# A minibinder against a DUF4399 domain protein

## The starting complex

The starting design was a 78-residue minibinder that set several strands and a helix against a DUF4399 domain-containing protein from Gammaproteobacteria.

Target sequence: MQKILLSLALFSLQIFSLELSPGLSNASVYFISPLNNQVVENKFIVKFGLKDFGVAPAGIPLDGTGHHHLIIDSKLPGFDLPIPADKNHVHFGKGQTETQVVLTPGVHTLQLLLGDYRHIPHDPPIFSKRISVNVQSN

Starting binder: QNVDVDDFEFSLTPVGIQLDPDGVLYVPYPVRSKKEKGLPLVVDVPKGDLSDEELLAILKEEFVEKYKIYRAMKAAQQ

Folding the sequences together gives this model.
């Protein structure tokens, strides 16, 4: 049983190359909106930008492309593994560049991280500055 | 029809999990070309109770569409 599990893990590693997808030093990902420290309602639109790199749907292995992941109230993950999937890490695998976000009142942080076709960050990684938003109660 | 699924190897072993903005969990599955060296693609399938037959059918259908997009984008890159 343990040999079968080890073989399955090794097979998975062989399909996902350990080599990271190439990033570009001039590439940047950023928020079009909201602005840092913006006061927003509890339901608001987040719009993503990408400069000097291309947006592609997840699963398509093209150099110079990726898709956005939105990180909410969390630090950047490690850059050598798939980006987490939970309430703090939402992926936009169809190449979407905007989303509605619903957050409780208070200060929240937002950050963007680009994932490659395997949902793994590039090398060098392409991420935005972390911004804060002040979510008002209605 | 320019895509022959028999030119590809489909794995039913998932390689992760992803959450989309609508709260839907997706499971990525690798697909490897038998002809194009070093070309692994990934197909994300909504998480669910699928038989192996159902999963394989979905993977093949979704892969054909994704591979057509890949070819078009690659051709556009020159």
């Amino acid at each position: 049983m343990q040999k079968i599990l080890l073989s399955l893990a090794l097979f998975s590693l062989q399909i996902f190359s350990l080599e990271l997808s190439p990033g570009l030093s001039n590439a940047s990902v950023y928020f079009i909106s909201p602005l840092n420290n913006q006061v927003v309602e509890n339901k608001f639109i987040v719009k993503f930008g990408l400069k000097d790199f291309g947006v592609a749907p997840a699963g398509i292995p093209l150099d110079g492309t990726g898709h956005h992941h939105l990180i909410i109230d969390s630090k950047l993950p490690g850059f050598d593994l798939p980006i987490p999937a939970d309430k703090n890490h939402v992926h936009f695998g169809k190449g979407q560049t905007e989303t509605q976000v619903v957050l409780t009142p208070g200060v929240h942080t937002l950050q963007l991280l680009l994932g490659d076709y395997r949902h793994i960050p590039h090398d060098p990684p392409i991420f935005s500055k972390r911004i804060s938003v002040n979510v008002q109660s209605n | 029809q320019n895509v022959d699924v028999d030119d590809f190897e489909f794995s039913l072993t998932p390689v992760g999990i992803q959450l989309d903005p609508d709260g839907v969990l997706y499971v990525p599955y690798p697909v490897r070309s038998k002809k194009e060296k070093g070309l692994p693609l990934v197909v994300d399938v909504p998480k669910g109770d699928l038989s192996d037959e159902e999963l394989l059918a979905i993977l093949k259908e979704e892969f054909v569409e994704k591979y057509k997009i890949y070819r078009a984008m690659k051709a556009a890159q020159q």

All structures and changes in binding described here were predicted, not measured.

The binder's second strand lay beside target His91, and its fourth beside target Gly59, each held by backbone hydrogen bonding. Binder Gln18 and Asp44 flanked target His119, while the binder's helix covered the target loop bearing Ile60, Pro61 and Leu62. Each mutant was built from the best design so far, the incumbent, and compared with it.

## The strands along His91 and Pro61

The first mutant combined Leu19 to Thr with Tyr70 to Phe. Leu19 had rested on target Ala85 and Asp86 and shared backbone hydrogen bonding with His91, while Tyr70 had covered target Ile60, Pro61 and Leu62. The predicted effect on binding was detrimental, and the pair was dropped. The mutant could not be placed reliably on the target. Threonine offers less nonpolar surface and phenylalanine lacks the hydroxyl, but neither change could be blamed alone.

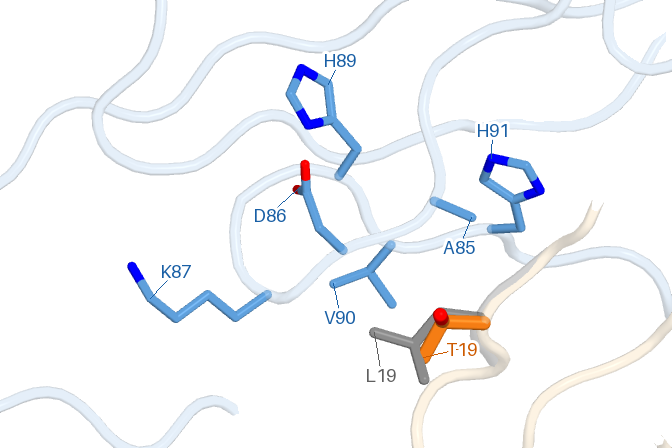
Leu19 to Thr near target Ala85, Asp86 and His91, with the old side chain gray, the new one orange and target residues blue. In every panel, a dashed line is a polar contact in that particular model; some don't hold up in repeat predictions, and the text doesn't count them.

Leu39, which only grazed target Pro61, was changed to Met. With this mutation made, the modelled interaction was preserved at about the same level, and the incumbent stayed. Methionine reached both Pro61 and Tyr117 of the target. Its flexible, nonpolar chain apparently fitted without adding any net benefit.

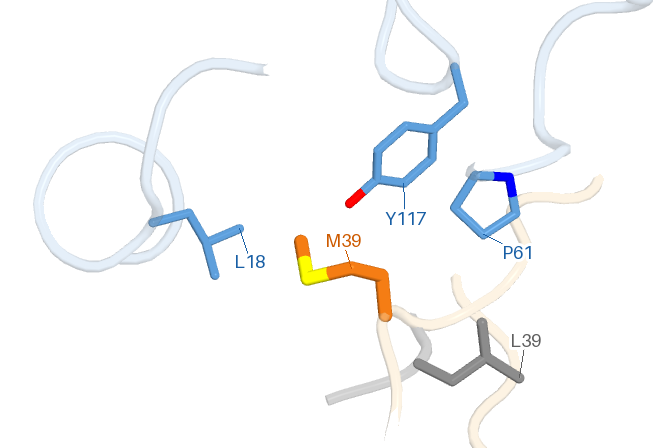
Leu39 to Met beside target Leu18, Pro61 and Tyr117.

Asp20 to Glu lengthened a side chain that lightly brushed target Val90 and His91. The mutation was predicted to hurt binding and was discarded. No dependable bound arrangement emerged. Since the charge was unchanged, the shorter side chain may have mattered for the local shape of the strand.

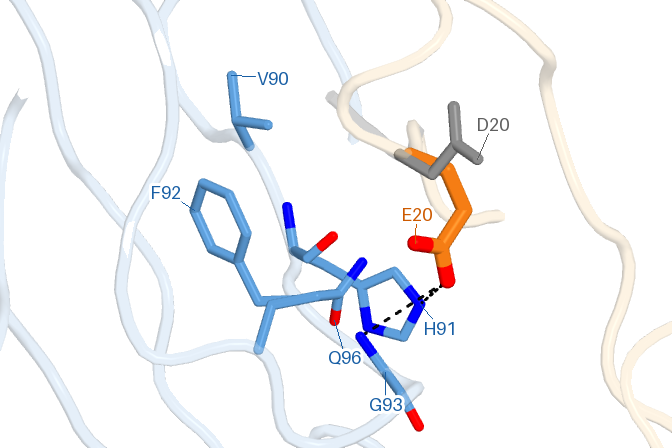
Asp20 to Glu near target Val90, His91 and Phe92.

## The helix and the surrounding fold

Leu50 to Tyr was paired with Lys66 to Leu. Leu50 had no lasting target contact, whereas Lys66 hydrogen-bonded to the backbone of target Ala58 and lay against Gly59 and Ile60. The pair brought a computed gain in affinity, and this mutant became the incumbent. Tyr50 stayed clear of the target, and Leu66 kept the Gly59 and Ile60 contacts without the hydrogen bond. Leucine may suit that nonpolar patch better than a charged lysine, although neither mutation was tested alone.

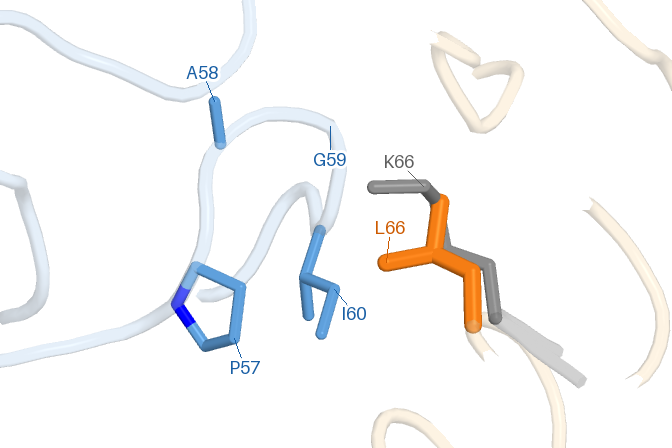
Lys66 to Leu beside target Ala58, Gly59 and Ile60.

The next mutant carried Gln18 to Glu and Leu66 to Phe. Gln18 had hydrogen-bonded to the backbone of target Ile83 and touched His91 and His119, while Leu66 lay on target Gly59 and Ile60. Following these mutations, the complex showed severely impaired predicted binding, and both were rejected. Its geometry was left uncertain. Glutamate cannot donate a hydrogen bond as glutamine does, and phenylalanine may have crowded the loop, so either could have been responsible.

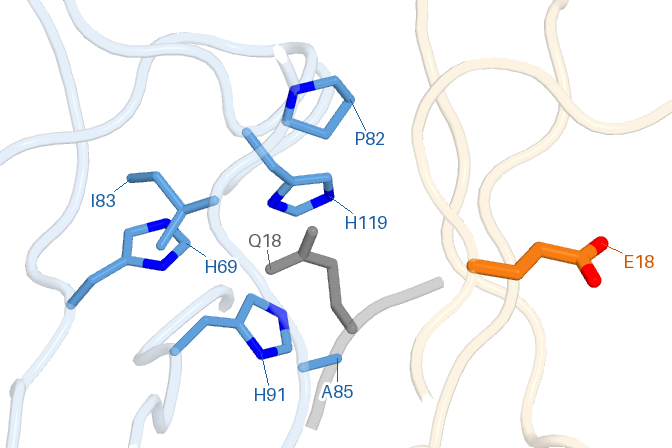
Gln18 to Glu, laid onto the earlier design's pose, near target Ile83, His91 and His119.

Pro30 to Ala altered a third-strand residue that had touched target Ile15 at the start but had no steady contact in the incumbent. The mutant was a stronger predicted binder and took over as incumbent. Ala30 made no steady contact either, and the backbone bond from binder Leu19 to target His91 dropped out of this model. The contacts did not explain the gain, though removing a proline may have eased the strand's geometry.

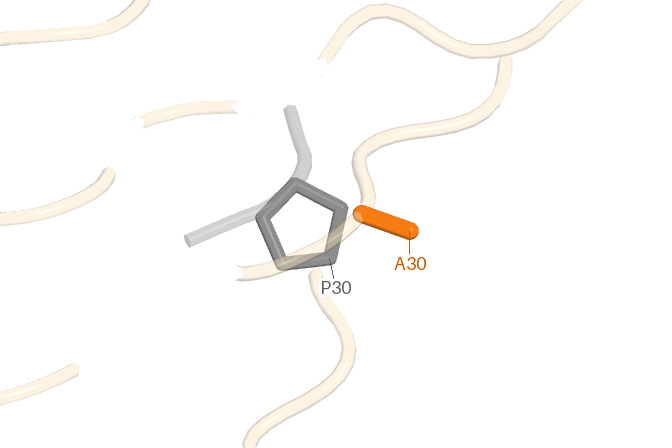
Pro30 to Ala, with no target residue close enough to be drawn.

Phe63 to Leu changed a helix residue that did not engage the target. Its computed effect on binding was favorable, and it was carried forward. Leu63 also stayed out of the interface, but binder Pro40 gained contact with target Tyr117 and binder Val42 with target Arg118, while binder Leu39 lost touch with Tyr117. The smaller side chain may have let the fourth strand settle differently.

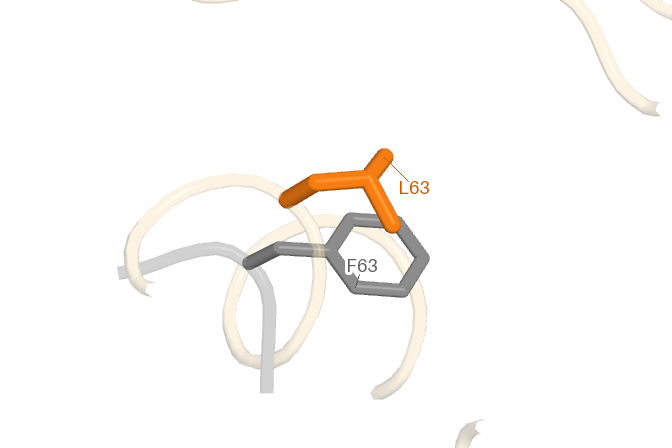
Phe63 to Leu, with no target residue near enough to appear.

## The fourth strand and its neighbors

Leu39, now resting on target Pro61, was changed to Ile. Once this mutation was made, the predicted interaction was badly undermined, so leucine stayed. Ile39 touched target Pro61 and Tyr117, and binder Pro40 gained target Ile15. Methionine had reached the same partners harmlessly in an earlier background, so the contacts gave no explanation. Isoleucine's branching next to the backbone may have fitted poorly.

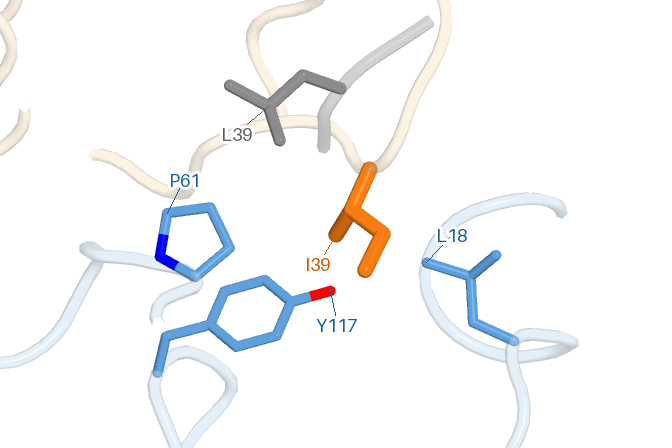
Leu39 to Ile beside target Leu18, Pro61 and Tyr117.

Leu41 to Trp enlarged another side chain lying on target Pro61. In the prediction it hurt binding greatly, and it was not kept. Trp41 touched target Ile60 as well as Pro61, but binder Ser11 and Thr13 lost the contacts they had by then formed with Phe11 and Ser12 of the target helix. The bulky ring may have shifted the binder, extending one contact at the expense of distant ones.

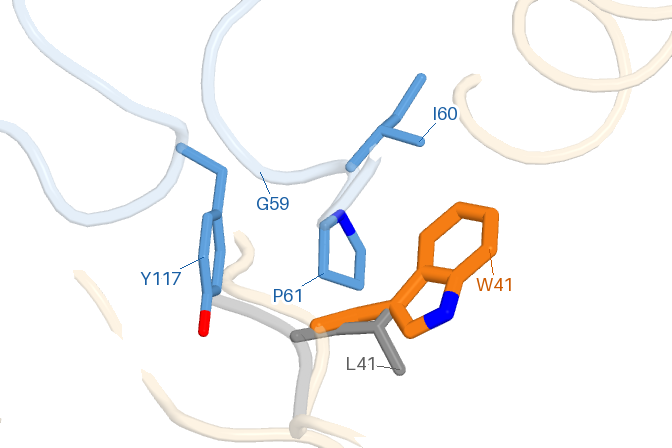
Leu41 to Trp among target Gly59, Ile60, Pro61 and Tyr117.

Val24 to Ile came with Pro28 to Ala. Val24 had no regular target partner, and Pro28 lay against target His119. The result was a predicted loss in affinity, leaving the incumbent in place. Neither new residue held a target contact. Binder Tyr70 gained target Leu62, but binder Ser11 and Thr13 again left the target helix. Losing the proline ring beside His119 was a plausible cause, though Ile24 could have contributed.

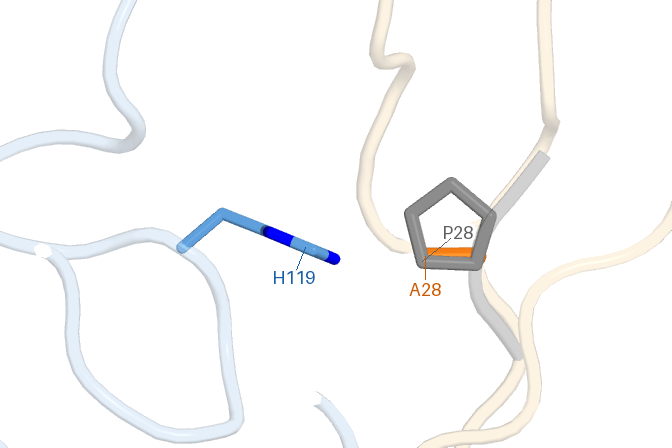
Pro28 to Ala near target His119.

Glu9 to Ser and Leu39 to Arg replaced residues that skimmed target Phe11 and rested on target Pro61, respectively. The modelled complex showed greatly impaired binding, and the pair was set aside. Ser9 made no steady contact. Arg39 touched target Pro61 and Tyr117, hydrogen-bonded to the Pro61 backbone and formed a salt bridge with Asp63. However, binder Pro40 lost target Leu18 and Tyr117, and binder Arg32 lost target Phe11. The new polar bonds apparently did not repay the lost packing, although the two mutations were not separated.

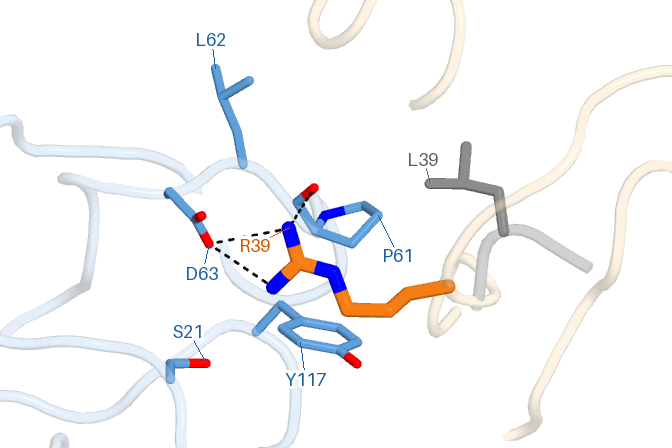
Leu39 to Arg near target Pro61, Asp63 and Tyr117.

Val42 to Leu lengthened a residue that met target Ile15, Tyr117 and Arg118 and paired its backbone with Gly59. The mutant was a much weaker predicted binder and was rejected. Leu42 kept the backbone pairing and the Tyr117 and Arg118 contacts, but exchanged Ile15 for packing against Gly59. Binder Pro28 lost target His119, and binder Ser11 and Thr13 parted from target Ser12. The site seemed sized for compact valine.

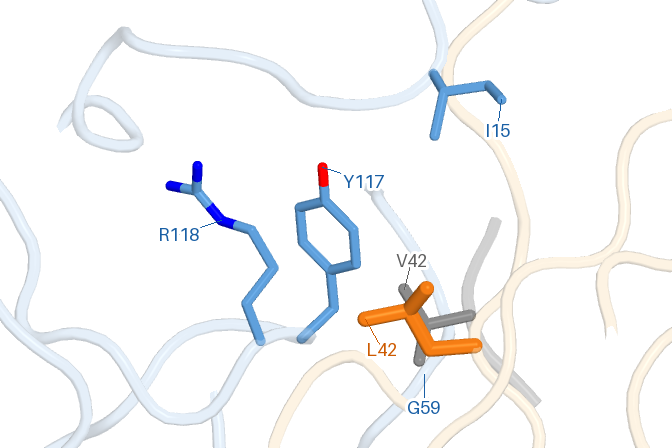
Val42 to Leu among target Ile15, Gly59, Tyr117 and Arg118.

## The side facing the target helix

Gly16 to Ser added a side chain at a loop position with no stable target contact. The predicted effect on binding was neutral, and glycine was retained. Ser16 touched target Pro82, and binder Val42 gained target Phe16, among other additions, while binder Thr13 lost target Ser12 and binder Ile69 lost target Pro57. These shifts may have offset one another.

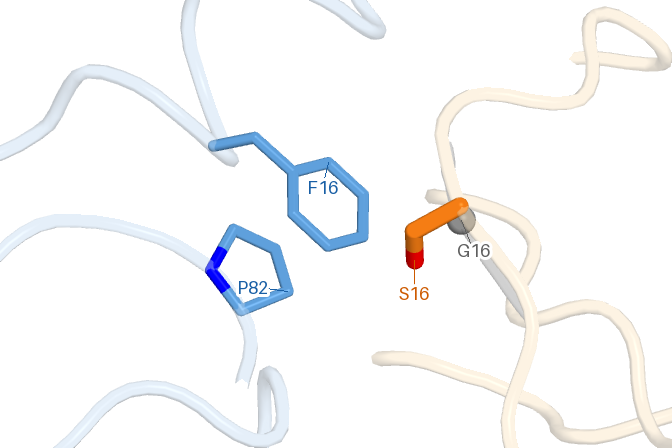
Gly16 to Ser near target Phe16 and Pro82.

Gly16 to Ser was then combined with Asn2 to Pro, both at positions without a steady target partner. The computed interaction was again essentially preserved, and the incumbent stood. Ser16 met target Pro82 as before, Pro2 stayed free of the target, and contacts along the target helix were reshuffled. The proline appeared to add nothing to the serine.

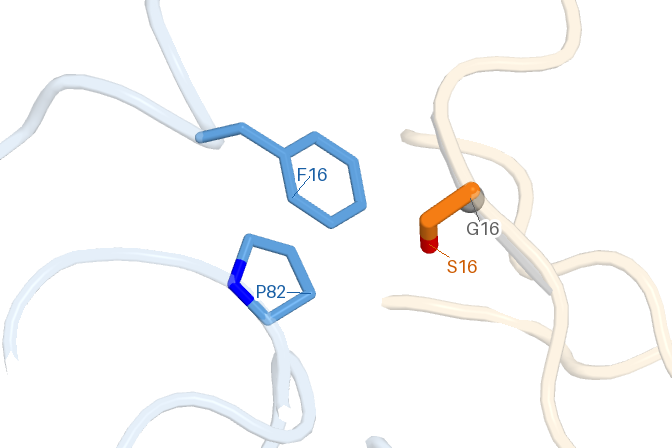
Gly16 to Ser in the double mutant, near target Phe16 and Pro82.

Arg32, which lay against target Phe11, was changed to Tyr. This was predicted to hurt binding and was not adopted. Tyr32 failed to hold Phe11, and binder Ser11 and Thr13 also lost the target helix. A rigid ring probably could not follow the path of arginine's long, flexible chain.

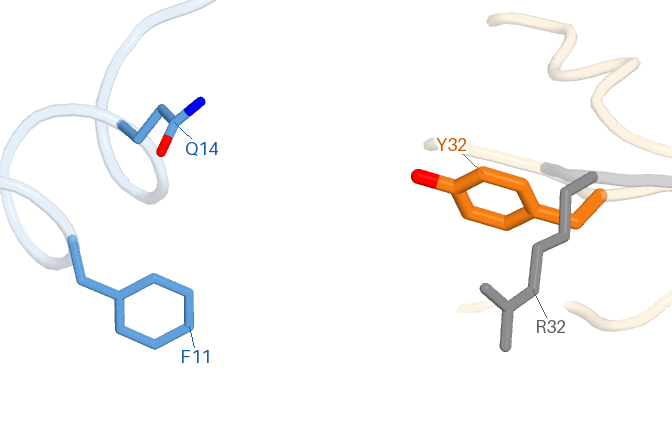
Arg32 to Tyr near target Phe11 and Gln14.

Asn2 to Pro was next made alone, at a position clear of the target. It gave no appreciable change in computed affinity and was not carried forward. Pro2 made no lasting contact, consistent with a terminus that played little part in recognition.

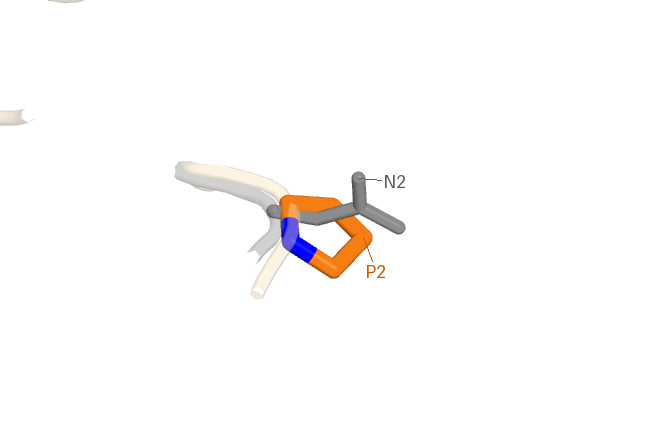
Asn2 to Pro, with no target residue within drawing range.

Arg32 to Lys returned to the side chain lying on target Phe11. Following the mutation, predicted binding was about unchanged, and arginine remained. Lys32 kept the contact, and binder Glu9 also met target Phe11. Together with the tyrosine result, this suggested that a long, flexible, positively charged chain suited this aromatic neighbor.

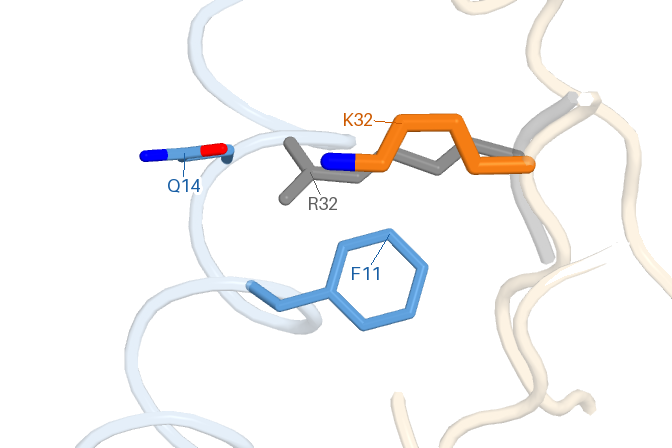
Arg32 to Lys near target Phe11 and Gln14.

Thr13 to Glu replaced a loop residue resting on target Ser12. The mutant was an about equally effective binder in the prediction and did not displace the incumbent. Glu13 only brushed Ser12, which suggested that close packing there contributed little.

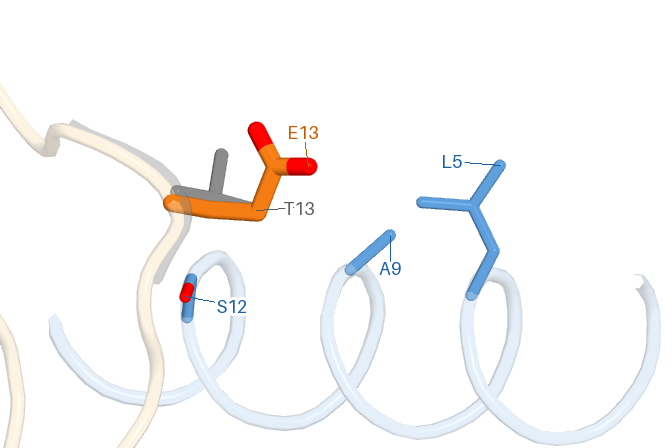
Thr13 to Glu near target Leu5, Ala9 and Ser12.

## The contact with His119

Asp44, which hydrogen-bonded to target His119, was changed to Leu. The predicted effect on binding was strongly detrimental, and aspartate was kept. The mutant had no well-defined position on the target. Leucine's side chain cannot hydrogen-bond, so the change probably removed a polar anchor.

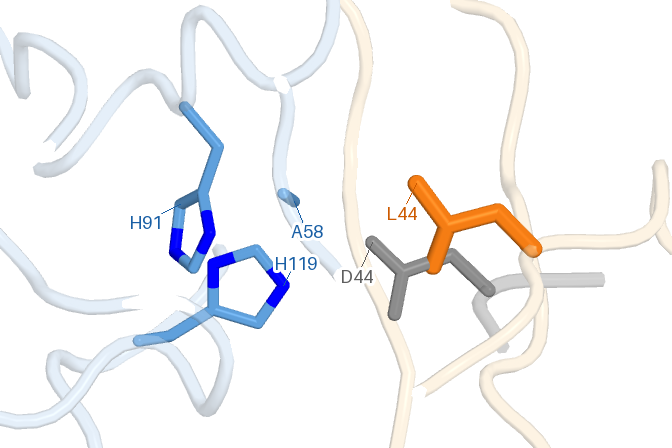
Asp44 to Leu near target Ala58, His91 and His119.

## The assembled interface

The best design overall carried Pro30 to Ala, Leu50 to Tyr, Phe63 to Leu and Lys66 to Leu. It was predicted to bind far better than the start, with a confidently modelled interface that included the backbone bond from binder Leu19 to target His91. Of the mutated residues, only Leu66 steadily touched the target.

Final binder: QNVDVDDFEFSLTPVGIQLDPDGVLYVPYAVRSKKEKGLPLVVDVPKGDYSDEELLAILKEELVELYKIYRAMKAAQQ

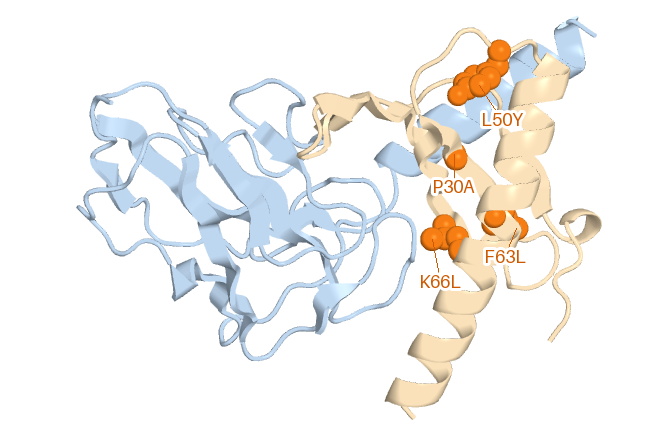
The whole final complex, with the target pale blue, the binder pale orange and side chains that differ from the start as orange spheres.

## What the target wants

The predictions favored backbone pairing from binder positions 19 and 42 to target His91 and Gly59, with a short hydrogen-bonding side chain, Asp44, facing target His119. Binder Asp20 was better than glutamate. Gln18, Leu19, Pro28 and Tyr70 also looked worth keeping, though each was changed only in a double mutant.

Around the target loop from Gly59 to Leu62, the models favored nonpolar side chains of carefully matched shape: leucine or methionine at binder position 39, leucine at 41, valine at 42 and, less certainly, leucine at 66. Target Phe11 was best met by arginine or lysine at binder position 32. Binder positions 2, 13 and 16 tolerated the changes tried, while smaller side chains at 30 and 63 improved predicted binding from outside the interface.

The predictions argued against extra bulk at binder positions 41 and 42, isoleucine at 39, tyrosine at 32 and leucine at 44. New contacts, even a salt bridge, were no assurance of better predicted binding when established packing was lost elsewhere.